A tryptophan on one of the target's helices is the most distinctive residue of this site, which also includes two histidines, a proline and a loop carrying arginines. The target is a LysR family transcriptional regulator from Burkholderiales, possibly just one domain of it, and the binder was an 82-residue helical miniprotein.

Target sequence: MQATTASRASATRAASASHHDDDADLRAYNAVFSELGLRFRWHIETLHWLNSLEADCEKTRIALYLETCQPHLLNAYDADFLSQLIYSKKHEHCRCFMELNMR

Starting binder: SRLRRKLDDLQTALKSFQRALRSGELPDAVLEEMFEDILDLARDALEALEEEEEIDEESREQRREFAALMKAVYERYMRRRQ

This is the structural model for those sequences.
């Protein structure tokens, strides 16, 4: 707990200072939402809010977003399933981009 | 029915928006996003309402329910603006 708290404060500050990485993540997420036929889009403030949460991982932050901001979707879809799908697609998107840049 | 599903979705989103407003934990920009999404759900419900033919008491009840939800959405939006 204590080491995690101190480490989180430092990591959160560093992540916030890395503004360009957040912009790339935002674009990747919004592209995935479009590919999946979801109508919502994130603004940068949404991503910043989710990154500020004490959550174990990125998938958990996606699930929290769905539960808070898009709960009506969870009438039709399982939150774990939808968050995993978004997470997996987002990381596939990022991998392709990194591979192109390495060439 | 399609209208009933859309009204249920709208009500679900409204309840979460109300909780978010009361909690004060979400940034204004996130609340704005939630409200815009609620307006989209309200438009979906209005489209479903316009597709319903005038038939019976259940249909009239659904129209009254839609009107009440739209008033609630408007009132919550005006409260947020204050």
């Amino acid at each position: 707990m204590q080491a995690t708290t101190a480490s989180r404060a430092s990591a959160t500050r560093a992540a916030s200072a890395s503004h360009h990485d957040d912009d790339a993540d935002l674009r990747a997420y919004n592209a995935v939402f479009s590919e999946l036929g979801l109508r919502f889009r994130w603004h940068i403030e949404t991503l910043h809010w989710l990154n500020s949460l004490e959550a174990d991982c990125e998938k958990t932050r996606i699930a929290l977003y769905l539960e808070t901001c898009q709960p009506h979707l969870l009438n039709a879809y399982d939150a774990d399933f939808l968050s995993q799908l978004i997470y997996s697609k987002k990381h596939e998107h990022c991998r392709c981009f990194m591979e192109l840049n390495m060439r | 029915s399609r209208l009933r599903r859309k009204l249920d979705d709208l009500q679900t989103a409204l309840k979460s928006f109300q909780r978010a407003l009361r909690s004060g934990e979400l940034p204004d920009a996130v609340l704005e996003e939630m409200f815009e999404d609620i307006l989209d759900l309200a438009r979906d419900a209005l489209e479903a309402l316009e597709e319903e033919e005038e038939i019976d008491e259940e249909s009239r009840e659904q129209r009254r329910e839609f009107a009440a939800l739209m008033k609630a959405v408007y009132e919550r939006y005006m409260r947020r603006r204050q």

All structures and binding outcomes here were predicted by computation, and none was measured. Each variant was made from the best binder so far, the working design, and compared with it. Mutations always refer to the binder.

## Variant 1: Thr12Ala

Thr12, in the binder's first helix, packed against the target's Pro71 and His72. Once it became alanine, the predicted interaction was severely undermined, and no reliable complex emerged. Alanine was probably too small to maintain that packing.

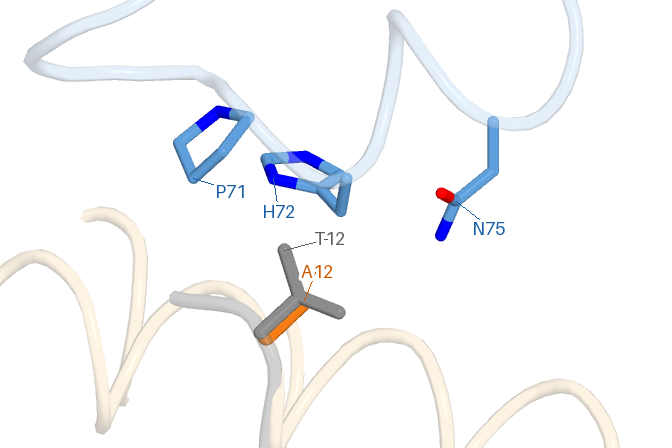
Thr12Ala beside target Pro71, His72 and Asn75, with the old side chain gray, the new one orange and target residues blue. Each close-up shows one of several predicted models, with close polar atoms joined by dashes; the text follows the consensus of the predictions, so the two can differ.

## Variant 2: Asp9Asn, Glu25Leu, Glu32Asp

Asp9, in the first helix, lay against target His72 and hydrogen-bonded to Asn75. Loop residue Glu25 grazed target Trp49, and Glu32, in the second helix, had no steady partner. This variant performed better in the prediction and became the working design. Asn9 kept the His72 contact, though this model lacked its hydrogen bond, while Leu25 and Asp32 remained peripheral. The contacts offered no explanation for the gain.

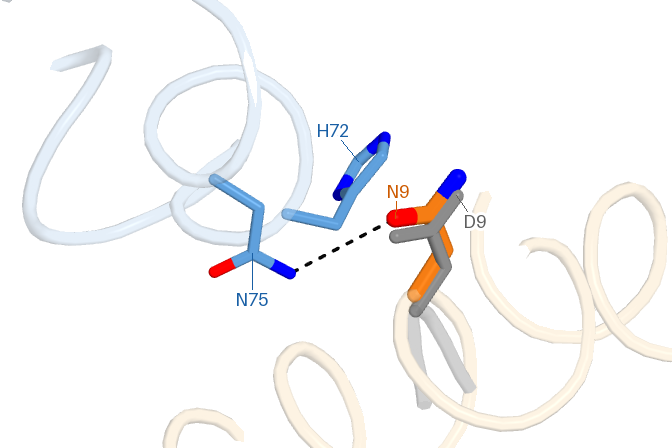
Asp9Asn with target His72 and Asn75.

## Variant 3: Leu26Phe

Leu26, in the loop between the first two helices, rested on target Trp49. With phenylalanine there, binding was predicted to be compromised. The ring kept Trp49 and also reached target Thr68, so added contact alone was no guide to the outcome.

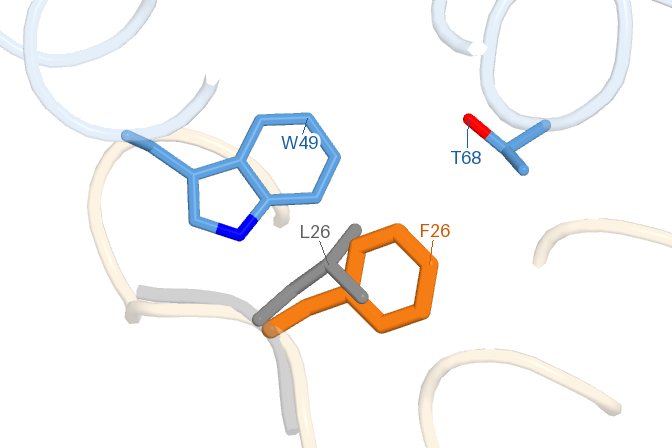
Leu26Phe with target Trp49 and Thr68.

## Variant 4: Asp8Lys, Pro27Tyr, Asp40Gln

Loop residue Pro27 packed on target Trp49, while the helical Asp8 and Asp40 brushed target Asn75 and Arg39, respectively. Relative to the working design, these mutations made a much poorer predicted binder, with no dependable placement. Losing proline's rigid ring may have mattered, but the charge changes could also have been responsible.

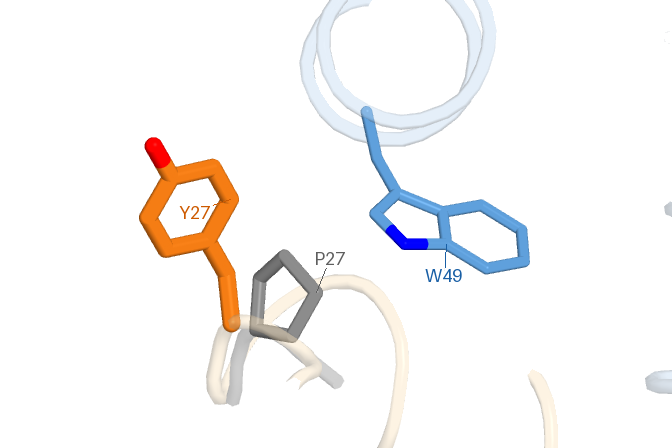
Pro27Tyr near target Trp49, overlaid on the earlier pose.

## Variant 5: Asp37Leu

Asp37, in the second helix, hydrogen-bonded to target Gln70. With leucine, predicted affinity decreased sharply and the model found no convincing complex. Leucine's side chain cannot hydrogen-bond, which probably left the glutamine without a partner.

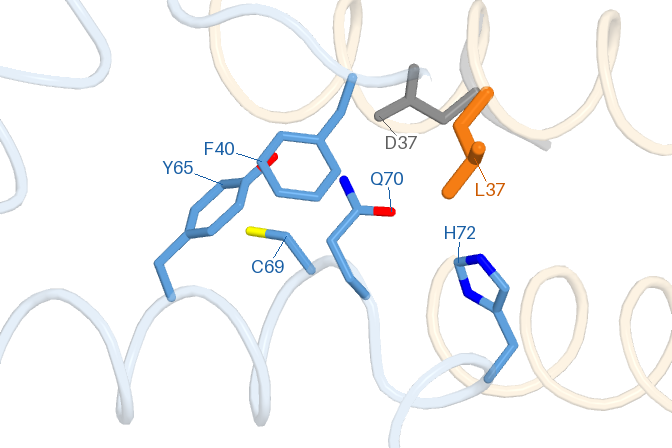
Asp37Leu among target Phe40, Tyr65, Cys69, Gln70 and His72.

## Variant 6: Ser16Ala, Asp37Gly

Ser16, in the first helix, touched target Pro71 and hydrogen-bonded to the backbone of Thr68, while Asp37 engaged target Gln70. Once both were replaced, the modelled interaction was badly undermined and the binder's position became uncertain. Both side-chain hydrogen bonds were now impossible, and glycine may also have loosened the helix.

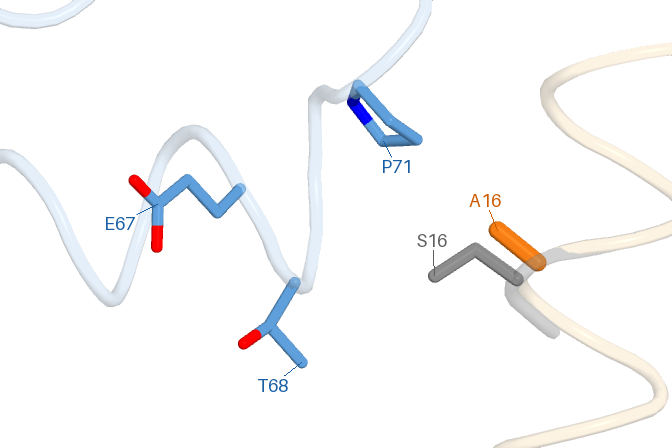
Ser16Ala near target Glu67, Thr68 and Pro71, overlaid on the earlier pose.

## Variant 7: Thr12Ala

In the current working design, Thr12 hydrogen-bonded to target Asn75 besides packing on Pro71 and His72. The alanine variant performed far worse in the prediction, again without a credible complex. Threonine's methyl and hydroxyl groups seemed well matched to this partly polar patch.

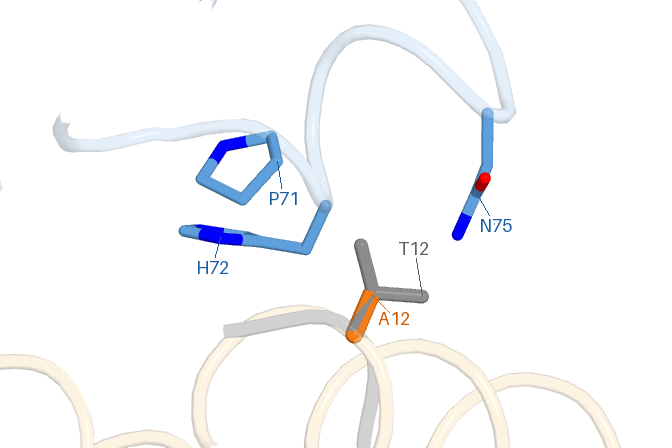
Thr12Ala with target Pro71, His72 and Asn75.

## Variant 8: Thr12Met, Val30Met, Met34Phe

Thr12 sat against target Pro71, His72 and Asn75. In the second helix, Val30 touched target Trp49 and Met34 touched Cys69. With all three enlarged, binding was predicted to be severely compromised, and no trustworthy arrangement appeared. Crowding was a plausible cause, though no single mutation could be blamed.

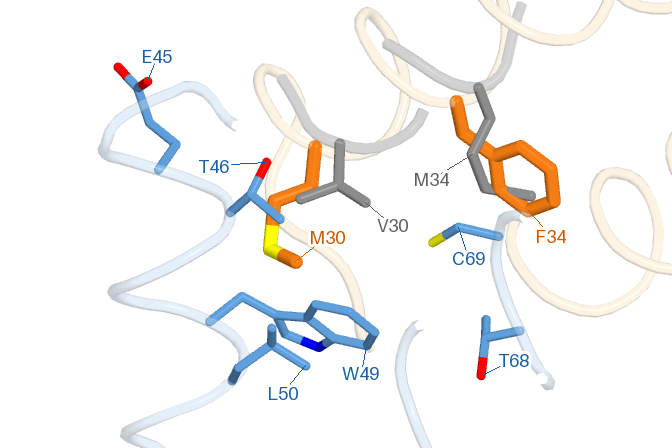
Val30Met and Met34Phe near target Thr46, Trp49, Thr68 and Cys69, overlaid on the earlier pose.

## Variant 9: Thr12Asp, Leu26Phe

These mutations replaced the threonine against target Pro71, His72 and Asn75 and the leucine on target Trp49. They made a much poorer predicted binder that could not be placed reliably. Leu26Phe alone had cost less, so the aspartate probably added harm by putting a charge where threonine had packed.

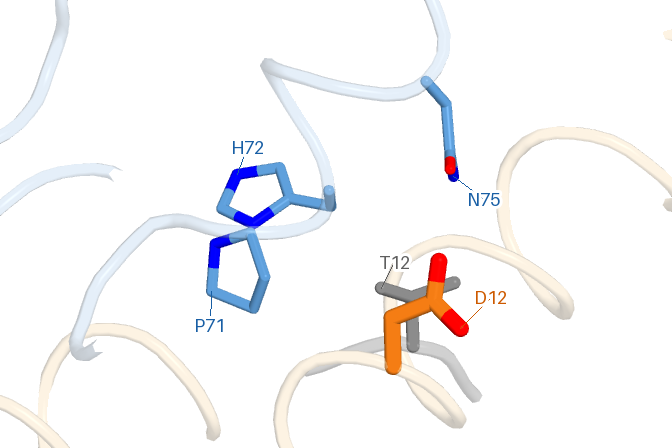
Thr12Asp near target Pro71, His72 and Asn75, overlaid on the earlier pose.

## Variant 10: Ser16Ala, Asp37Thr

Ser16 contacted target Thr68 and Pro71, and Asp37 bonded to target Gln70. This variant's predicted affinity increased, and it became the working design. Ala16 kept the Pro71 contact, and Thr37 both hydrogen-bonded to Gln70 and packed against it. Elsewhere, binder Ala29 met target His43, and binder Glu33 packed on target Thr46 and bonded to Tyr65.

Only position 37 separated this variant from variant 6, so threonine clearly outdid glycine. Gln70 apparently needed a polar partner, but not a charged one.

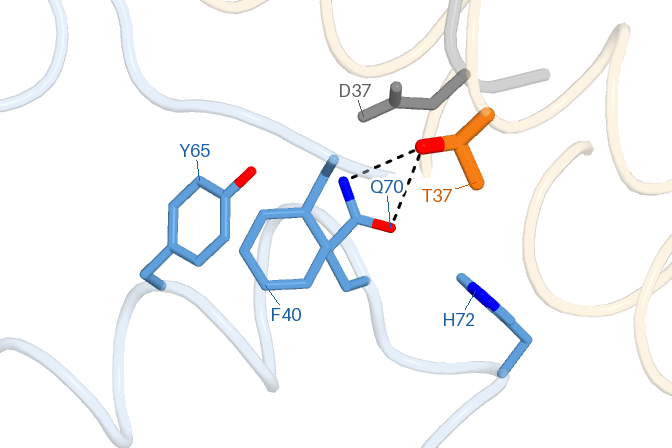
Asp37Thr among target Phe40, Tyr65, Gln70 and His72.

## Variant 11: Leu26Trp, Asp44Glu

Leu26 lay on target Trp49, and Asp44, in the second helix, formed a salt bridge with target Arg39. Once both were mutated, the predicted interaction was roughly preserved, and the working design stayed unchanged. Trp26 also reached target Thr68 and Cys69, and binder Glu33 gained a hydrogen bond to target His43. However, Glu44 only skimmed target Arg39, which now had the binder's like-charged Arg43 nearby. Gains and losses may have cancelled.

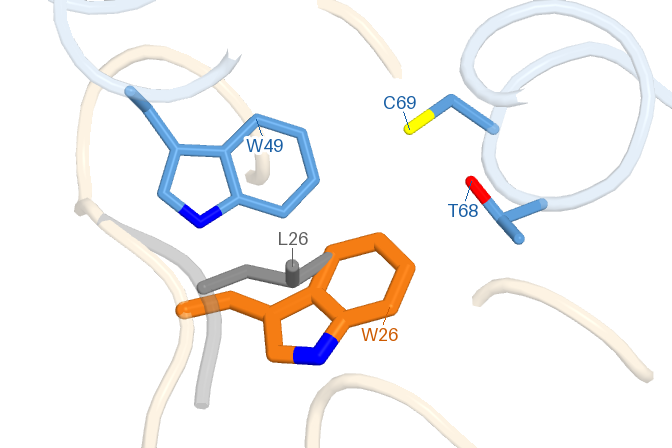
Leu26Trp with target Trp49, Thr68 and Cys69.

## Variant 12: Asn9Ser, Glu33Ala, Asp44Met

Asn9 touched target His72 and now bonded to Asn75, while Asp44 paired with target Arg39. Glu33 packed on target Trp42 and Thr46 and hydrogen-bonded to Thr46, Tyr65 and the His43 backbone. The variant performed far worse computationally, yielding no dependable complex. Losing Glu33's network was a likely cause, although the other mutations also altered polar contacts.

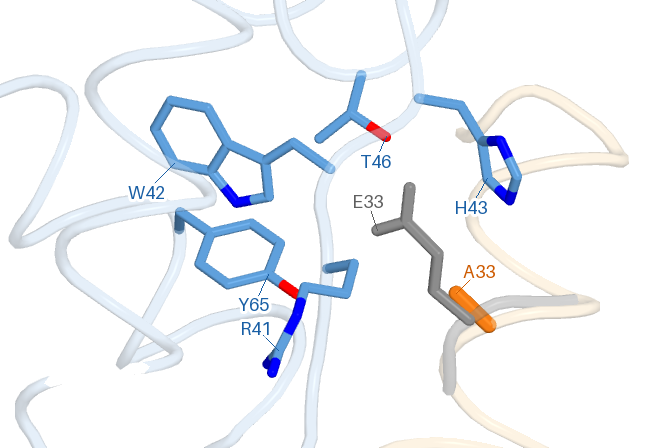
Glu33Ala among target Arg41, Trp42, His43, Thr46 and Tyr65.

## Variant 13: Leu26His, Pro27Leu

Both original loop residues packed on target Trp49. With the pair replaced, binding was predicted to be heavily compromised. The binder docked differently, with His26 grazing target Tyr77 and Leu27 packing on it and making a backbone hydrogen bond to it. The original pair probably helped hold the binder against the tryptophan.

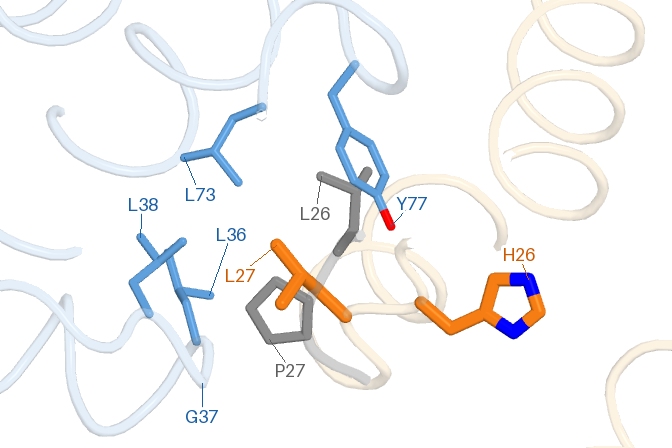
Pro27Leu and Leu26His near target Leu36, Leu38, Leu73 and Tyr77, with the earlier binder overlaid on the variant's pose.

## Variant 14: Val30Ala

Val30 packed against target Thr46 and Trp49. Alanine made a better predicted binder, which became the working design. Ala30 only lightly touched target Thr46 and Cys69, but binder Leu26 reached target Thr68 and binder Glu33 gained a hydrogen bond to target His43. The smaller side chain may have let its neighbors settle closer, and alanine also suits a helix better than valine.

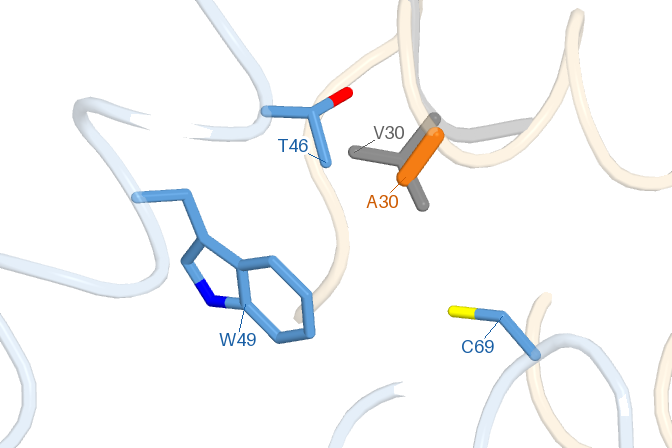
Val30Ala with target Thr46, Trp49 and Cys69.

## Variant 15: Lys6Ala, Leu26Phe, Met78Arg

Leu26 now touched target Trp49 and Thr68, while Lys6 and Met78, in the first and third helices, had no steady target contact. Predicted affinity was about maintained, and the mutations were not kept. Phe26 added target Cys69, and the other two remained uninvolved. Ala30 may have left more room for the ring than in variant 3, but other positions differed too.

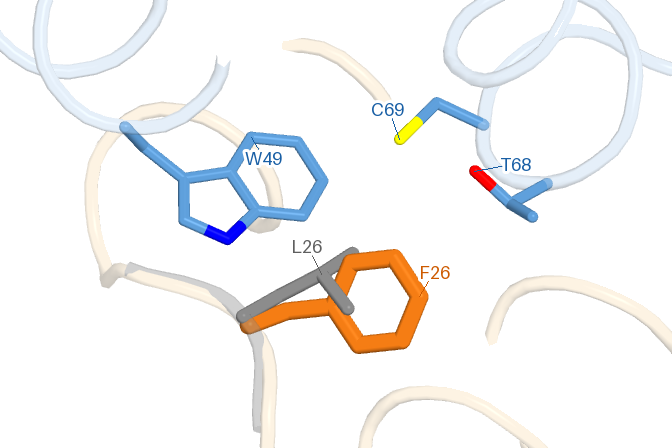
Leu26Phe with target Trp49, Thr68 and Cys69.

## Variant 16: Ile55Glu

Ile55, in the loop after the second helix, made no lasting contact with the target. Once it became glutamate, the predicted interaction was greatly undermined and no reliable complex formed. Interface contacts could not explain this, but the isoleucine may have supported the binder's own fold.

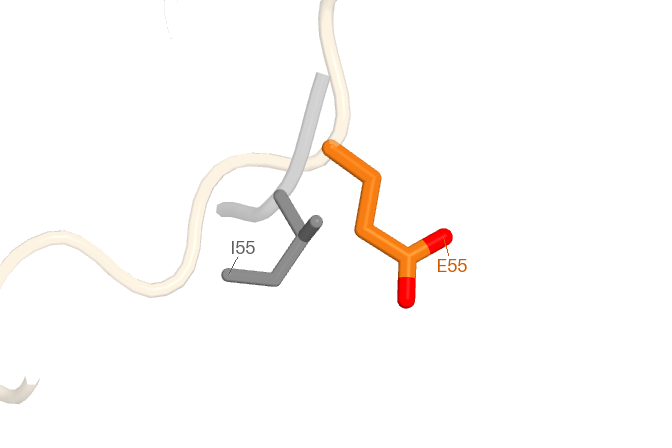
Ile55Glu, overlaid on the earlier pose, with no target residue nearby.

## Variant 17: Glu75Arg

The binder's Glu75, in the third helix, had no steady target partner. The arginine variant was predicted to perform on par with the working design and was not adopted. The new side chain also stayed clear of the target, which probably made the charge reversal unimportant.

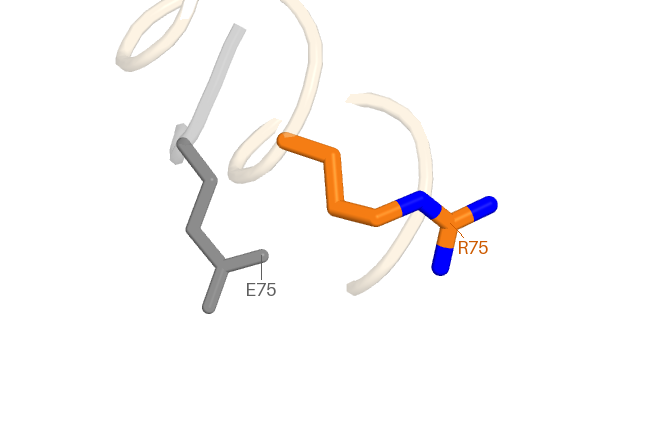
Glu75Arg, with no target residue nearby.

## Variant 18: Asn9Tyr, Thr12Tyr, Asp44Gln

Asn9 and Thr12 both packed on target His72 and bonded to Asn75, Thr12 also touched Pro71, and Asp44 paired with target Arg39. With these mutations, binding was predicted to be severely compromised, leaving no convincing placement. The tyrosines may have crowded the first helix's contact patch, while glutamine could not form the salt bridge.

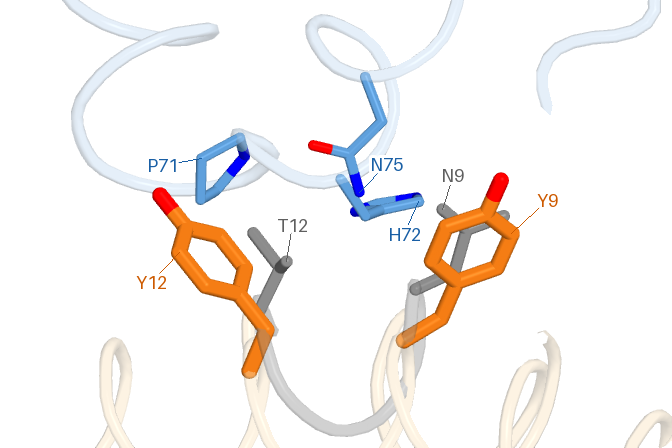
Thr12Tyr and Asn9Tyr near target Pro71, His72 and Asn75, overlaid on the earlier pose.

## What the target favors

Variant 14 was the best overall, carrying Asp9Asn, Ser16Ala, Glu25Leu, Val30Ala, Glu32Asp and Asp37Thr. It was predicted to bind far better than the starting design, with a confidently modelled interface.

Final binder: SRLRRKLDNLQTALKAFQRALRSGLLPDAALDEMFETILDLARDALEALEEEEEIDEESREQRREFAALMKAVYERYMRRRQ

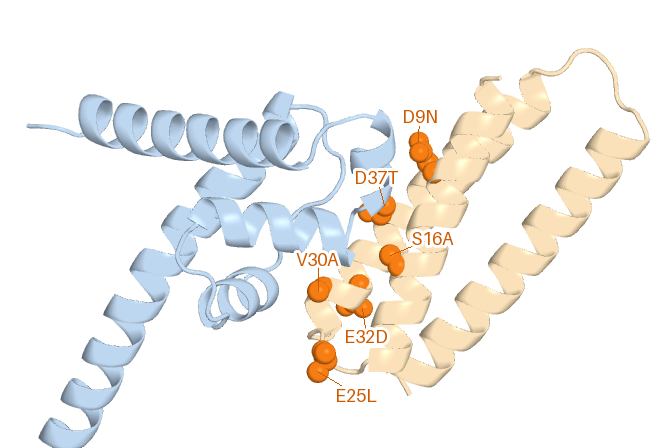
The final complex, with the target pale blue, the binder pale orange and side chains that differ from the start as orange spheres.

Along the binder's first helix, the predictions favor compact residues against target Pro71, His72 and Asn75: Asn9, Ala16 and especially Thr12, since every variant replacing it fared much worse. Target Trp49 was well served by binder Leu26 and Pro27, and aromatic residues at 26 brought no net gain.

Along the second helix, the predictions favor a small residue at 30 and a small hydrogen-bonding one at 37, facing target Gln70. They also support keeping Glu33 for target His43, Thr46 and Tyr65, and Asp44 for target Arg39, although neither was tested alone. Binder Met34 and Leu41 supplied hydrophobic packing on target Cys69 and His72, respectively.

The predictions argue against bulk beside target His72, against leaving target Gln70 without a polar partner, and against putting a charge in place of binder Ile55, even though it lies outside the interface.